A nanobody against a DUF4174 domain-containing protein

A helical tyrosine flanked by methionines was the most distinctive residue of this site, the only aromatic side chain in a patch of helix, strand and loop. The target was a DUF4174 domain-containing protein from Cytophagales, possibly just one domain of it, and the binder was a nanobody. All structures and outcomes came from computation, and none was measured in an experiment.

Target sequence: MRQLLLLSMLLLPIDAQPAEPTLRQWLAERQWKNRIVLLYAPSANTPELRQQRQLFSADRPGLDERDLLVRELTADNLSATDRAYLSRTLDVPETGFQALLIGKDGGVKLRQSSPFTLKQLFSTIDGMYMRQQEMKKSRR

Starting nanobody: EVQLVESGGGLVQAGGSLRLSCAASGSISSFNIAGWYRQAPGKQRVVVASIFRNGNTDYSNSVKGRFTISRDNAKNTVYLQMNSLKPEDTAVYYCWLMKATDGQYWGQGTQVTVSS

Structure prediction before any mutation:
Amino acid sequence: MRQLLLLSMLLLPIDAQPAEPTLRQWLAERQWKNRIVLLYAPSANTPELRQQRQLFSADRPGLDERDLLVRELTADNLSATDRAYLSRTLDVPETGFQALLIGKDGGVKLRQSSPFTLKQLFSTIDGMYMRQQEMKKSRR
Amino acid sequence: EVQLVESGGGLVQAGGSLRLSCAASGSISSFNIAGWYRQAPGKQRVVVASIFRNGNTDYSNSVKGRFTISRDNAKNTVYLQMNSLKPEDTAVYYCWLMKATDGQYWGQGTQVTVSS
């Protein structure tokens, strides 16, 4: 009697929780504020993710100076909406590791299947018009 | 080592057009970014236009809508089409590119002079 009634009472709707932003919304909120490195991998244990974290650990102040945020995405933790956005809009393959550099204007500037070295990442960013304007303003 | 050779500079009247070319001695398909900088008399060298490996482009505010950067990977060449030229566009224009493995490369520059 109680077990049957508890099962029926457990079907009551749970109150709606605040929606987490989609990847598209998350990126839109950061446009003109941050540069983004998106890291896509099949799982959290993908070796290229570990390699990328090690590379970035060598100069976190250099990332911060360039307003760079790192977003890790794994296939096993993506919503259906974000998976579709990655594959259809960002052209990220569903398999393998992918690293993307997104500029402050929201455009994808680099794409590759191996981790970014800091030399590659910083020299690409420092060649951007907006980055050069930032460096002029902070020159003292 | 990659060598860059610019061509297409010269004297042109305001409102005119020029097309700059930058021929690379090696393949450009592996470049992360290629671009054009300019240095006006008495000024520092500044970026004008950039093209990324994926084909996306980036422009300074002063040239948007007038200049177009492009590339031809088969010819290992980067171009800058300059339209509606103004006297303020007078500068030495330098080709620049970045390879992921080798660092940065610069051309020797080509003079563009826009007379009023």

Residues were numbered sequentially along each chain, without an antibody numbering scheme. In each round, a script made swaps in the incumbent, the best design so far, and the variant was compared with it.

Round 1. The swap I33→H in the nanobody's CDR1 ranked worse than the starting design. It replaced a branched hydrocarbon with a polar ring, but neither design could be placed reliably on the target, so no contact could be blamed. The start remained the incumbent.

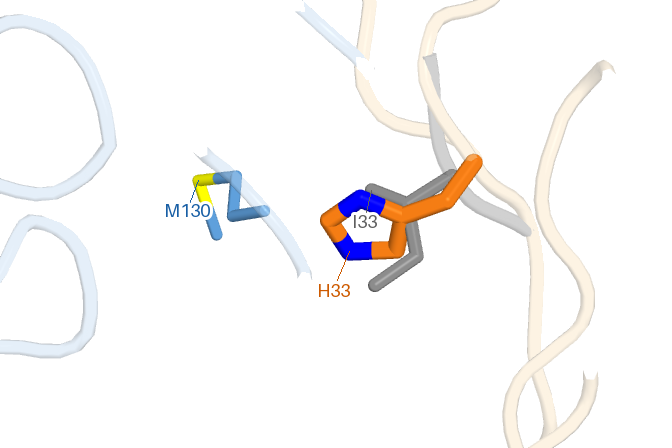
I33→H near target M130, with the old binder laid onto the new pose, the old side chain gray, the new one orange and target residues blue. Only one of the repeated predictions is pictured each time, with dashes for its possible hydrogen bonds; the description keeps to bonds found in a majority of the models.

Round 2. Together, F52→E and N54→Y in CDR2 were predicted to weaken binding. One traded an aromatic ring for a negative charge, and the other put a ring in place of a small amide. The binding mode stayed uncertain, and both were dropped.

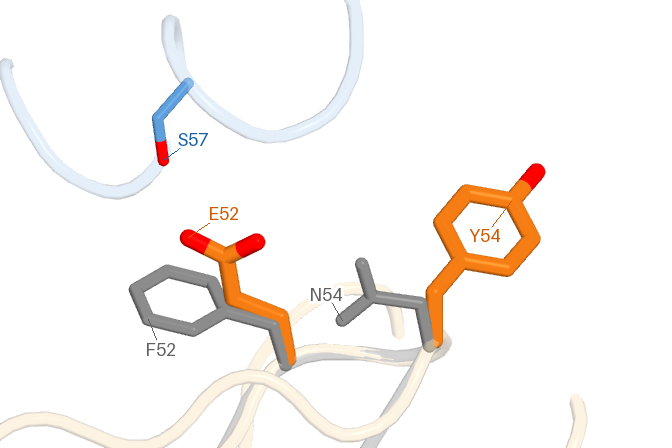
F52→E and N54→Y with target S57, the old binder laid onto the new pose.

Round 3. With N54→R and Y59→I, both in CDR2, predicted affinity was lower. The loop gained a long cationic side chain and lost a phenol, without finding a dependable position on the target. Neither swap was kept.

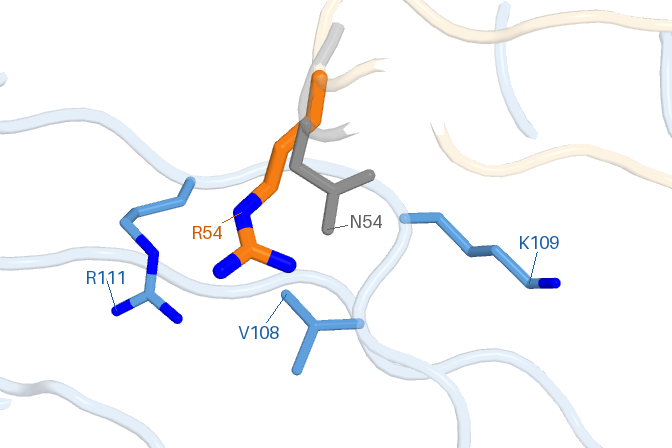
N54→R with target V108, K109 and R111.

Round 4. The CDR3 pair W96→P and G103→Q ranked worse and was discarded. Adding proline and removing glycine both restrict a backbone, which may have disturbed the loop, although there was no trustworthy complex to check this against.

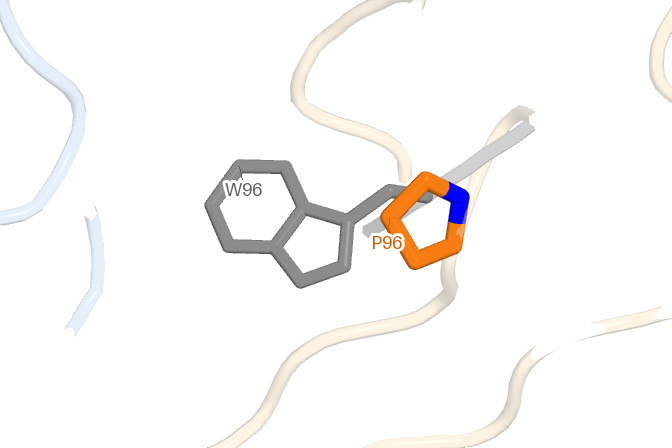
W96→P, the old binder laid onto the new pose, with no target residue near enough to draw.

Round 5. Combining D58→M in CDR2 with A100→N in CDR3 lowered predicted affinity. An acid became a flexible hydrophobe and a methyl group became an amide. No reliable contacts emerged to explain the result, and the start stayed in place.

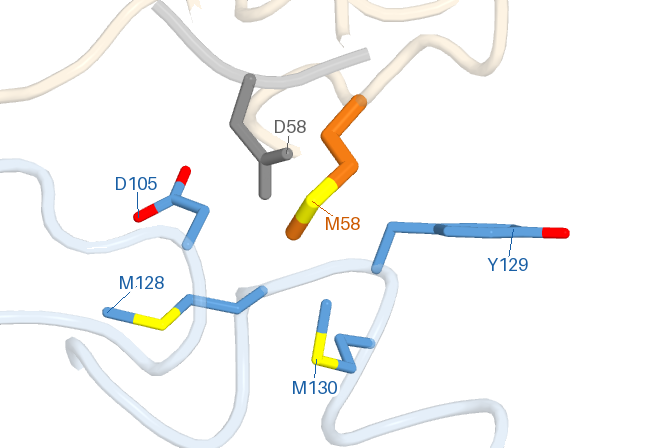
D58→M with target D105, M128, Y129 and M130.

Round 6. On its own, F52→G ranked worse. Glycine removed the CDR2 ring altogether and allowed the backbone more freedom. Either effect could have mattered, but the docking was still unresolved. Phenylalanine was retained.

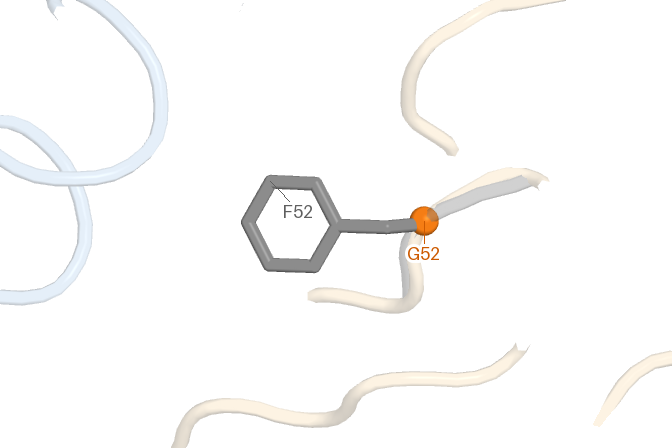
F52→G, the old binder laid onto the new pose, with no target residue in drawing range.

Round 7. W96→T, at the base of CDR3, was predicted to weaken binding and was rejected. Like proline earlier, threonine was much smaller than tryptophan, so lost bulk was a possible common cause. Neither variant gave a credible interface to support that inference.

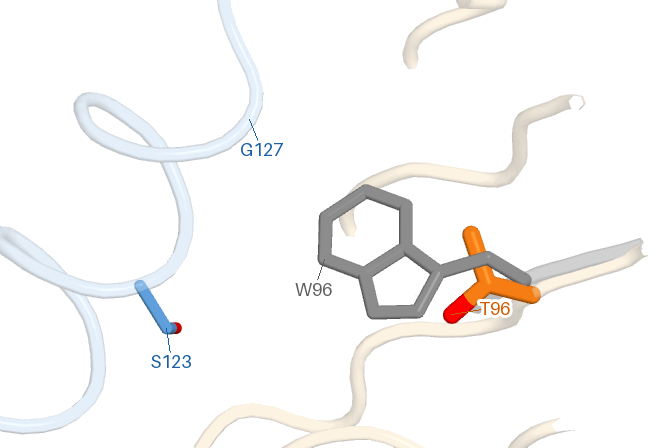
W96→T with target S123 and G127.

Round 8. Predicted affinity fell with N54→W and D58→S in CDR2, and the pair was set aside. This was another large side chain at 54 and another loss of the acid at 58, but with the swaps coupled and the placement uncertain, the cost could not be assigned.

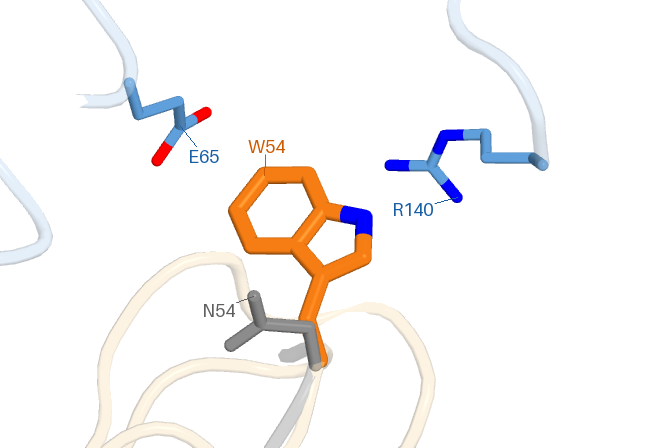
N54→W with target E65 and R140, the old binder laid onto the new pose.

Round 9. N32→S in CDR1 and S50→N in CDR2 ranked worse. The swaps effectively exchanged an amide and a hydroxyl between the loops, keeping both positions polar. The nanobody remained without a settled orientation, and neither was adopted.

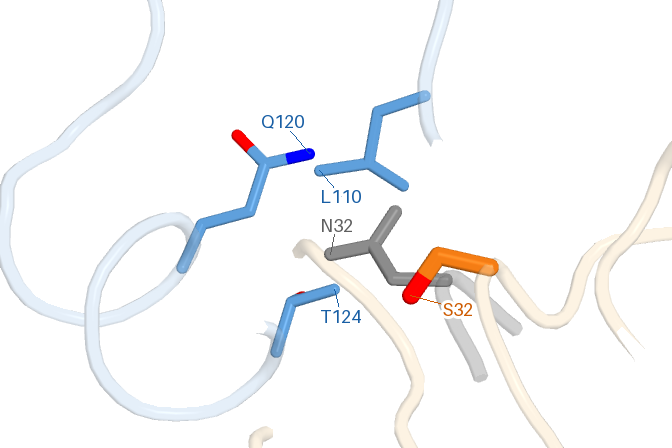
N32→S with target L110, Q120 and T124.

Round 10. D58→F in CDR2, paired with D102→Q in CDR3, was predicted to bind more weakly. Both removed a negative charge, but the model was too uncertain to say whether those charges had partners. The starting design was still the incumbent.

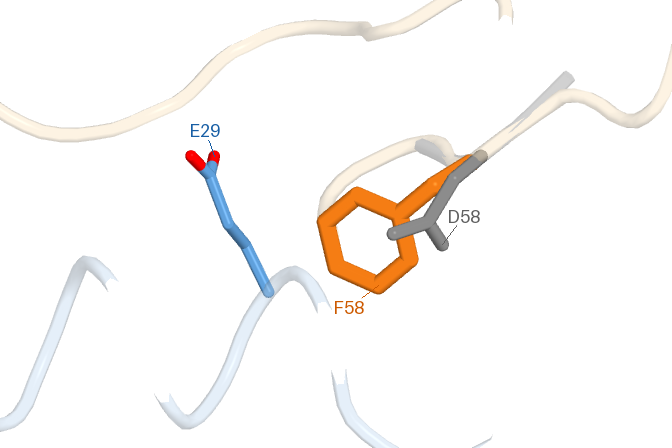
D58→F with target E29, the old binder laid onto the new pose.

Round 11. N56→G in CDR2 and M98→S in CDR3 ranked far better, and the variant became the incumbent. The nanobody now took up a well-defined position, with the hydroxyl of its S98 hydrogen-bonded to the helical S123 of the target. G56 made no lasting contact. A short polar side chain may have suited that helix better than methionine, or glycine may have eased the CDR2 turn; the round did not separate the two.

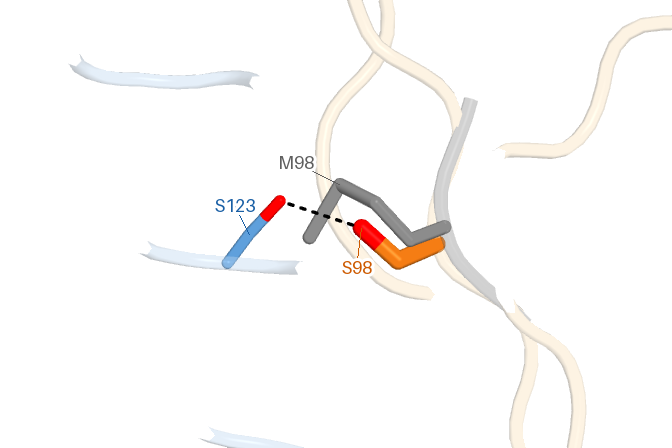
M98→S with target S123.

Round 12. Y59→A in CDR2 was predicted to strengthen binding and was carried forward. The nanobody's tyrosine had only grazed target Y129, and alanine did the same, so the contacts did not explain the gain. The ring was evidently dispensable in the model, and removing it may have let its neighbours settle. The earlier isoleucine here offered no clean comparison, having come with another swap in the starting design.

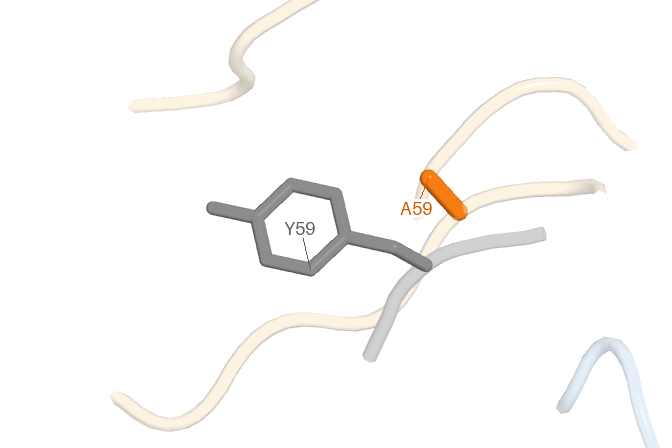
Y59→A, with no target residue close enough to be shown.

Round 13. With I33→V in CDR1 and F52→M in CDR2, predicted affinity was much lower. In the incumbent, I33 had rested against target T124 and G127, while F52 lay against K109, T124 and M128. The variant no longer docked convincingly. Glycine leaves a helix surface open to a bulky neighbour, and a flat ring can cover both methionine and the hydrocarbon stem of lysine. Shortening one side chain and making the other flexible probably spoiled this fit, though either could have been responsible. Both were rejected.

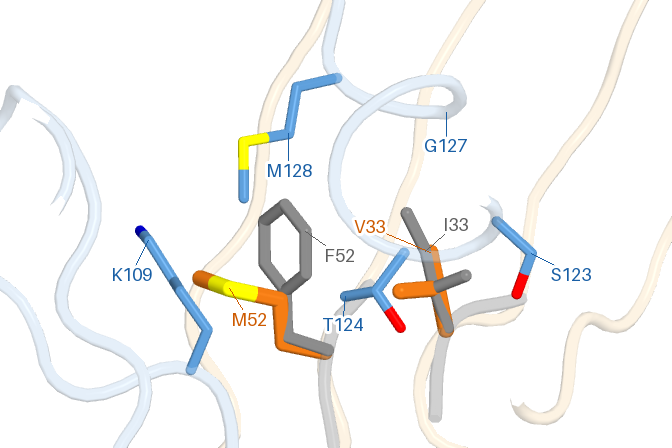
F52→M and I33→V with target K109, T124, G127 and M128, the variant laid onto the earlier design's pose.

Round 14. N32→H in CDR1 and R53→H in CDR2 ranked far worse and were dropped. Histidine at 32 kept the packing and hydrogen bond that asparagine had made with target Q120. At 53, arginine had lain against L110 on the target's strand, whereas histidine scarcely reached it. That pointed to the loss of arginine's long aliphatic stem as the likelier cause, although the swaps were not tested separately.

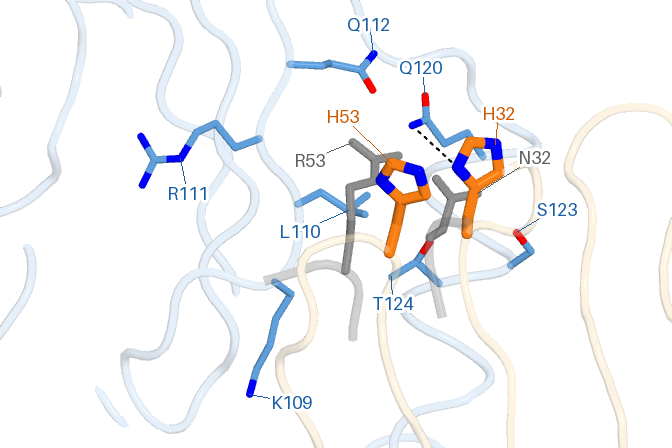
N32→H and R53→H with target L110, R111, Q112 and Q120.

Round 15. The pair N32→L in CDR1 and A100→G in CDR3 was predicted to weaken binding. Leucine still sat against target Q120 but could not keep the hydrogen bond, and position 100 traded a faint touch on Q120 for one on S123. Elsewhere, the nanobody's I33 and W96 came away from target G127, and its N61 from Y129. The backbone of binder T57 gained a hydrogen bond to K109, but binder D58 moved near the like charge of target D105. The interface seemed to have shifted unfavorably, and the incumbent stood.

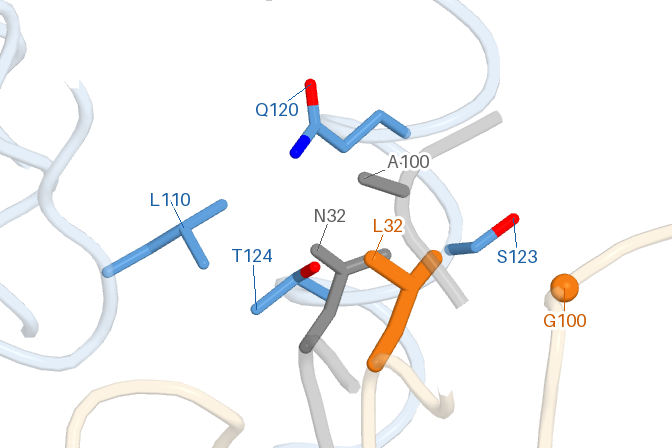
N32→L and A100→G with target L110, Q120, S123 and T124.

Round 16. N32→D and A34→I, both in CDR1, ranked better and were kept. Aspartate, close to asparagine in shape, preserved the packing and hydrogen bond with target Q120. Position 34 had no persistent target contact before or after, so any effect of isoleucine was presumably indirect. The nanobody's N54 gained packing against target R111 and a hydrogen bond to its backbone, and A100 came to rest on K119. Meanwhile I33 left target T124, and S98 lost its bond to S123, which was therefore not essential to the modelled complex. Neither swap could be credited alone.

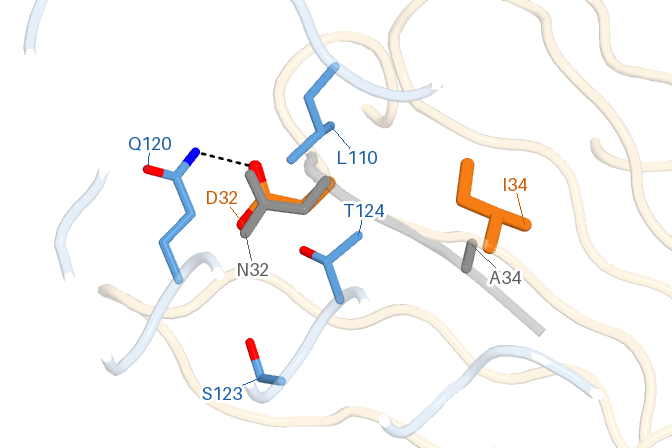
N32→D and A34→I with target L110, Q120, S123 and T124.

That variant was the best overall. It carried N32→D, A34→I, N56→G, Y59→A and M98→S, ranked far better than the start and had a confidently predicted interface.

Final nanobody: EVQLVESGGGLVQAGGSLRLSCAASGSISSFDIIGWYRQAPGKQRVVVASIFRNGGTDASNSVKGRFTISRDNAKNTVYLQMNSLKPEDTAVYYCWLSKATDGQYWGQGTQVTVSS

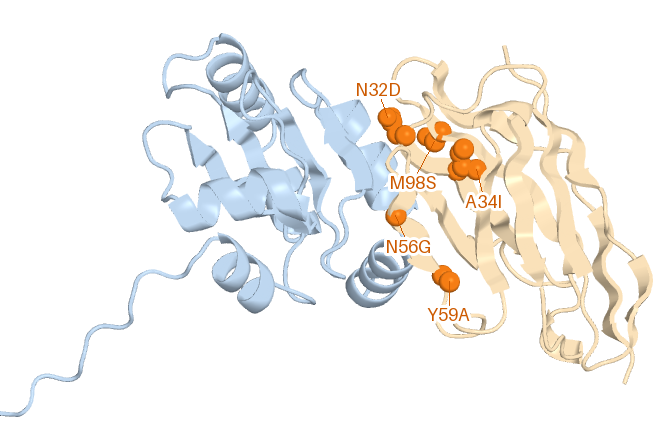
The final complex, with the target pale blue, the binder pale orange and side chains that differ from the start as orange spheres.

What the predictions favored at the centre of this site was well-fitted hydrophobic bulk: the nanobody's I33 over target G127, and its aromatic F52 across K109, T124 and M128. Beside these, target Q120 appeared to suit a compact hydrogen-bonding side chain at binder position 32, finally aspartate, while the small A100 lay against K119 and Q120.

Along the target's strand, the best design used a long side chain at 53 and a small amide at 54. Binder R53 covered L110 and hydrogen-bonded to Q112 and the R111 backbone. Binder N54 nestled against L110 and R111, bonding to the backbone of R111 and, through its own backbone, to that of K109.

Target Y129 was held largely by the nanobody's framework, with V47, S60 and N61 around it and D58 of CDR2 hydrogen-bonded to its backbone. Nearby, target Q132 contacted binder V47 and hydrogen-bonded to binder Y37. Small residues at binder positions 56, 59 and 98 accompanied higher predicted affinity, though only alanine at 59 was tested alone.

The predictions argued against trimming I33 and F52 together, shortening R53, putting a purely hydrophobic side chain at 32, or pushing binder D58 toward target D105. These cautions rested on paired swaps, and whether any of the designs really binds remained unknown.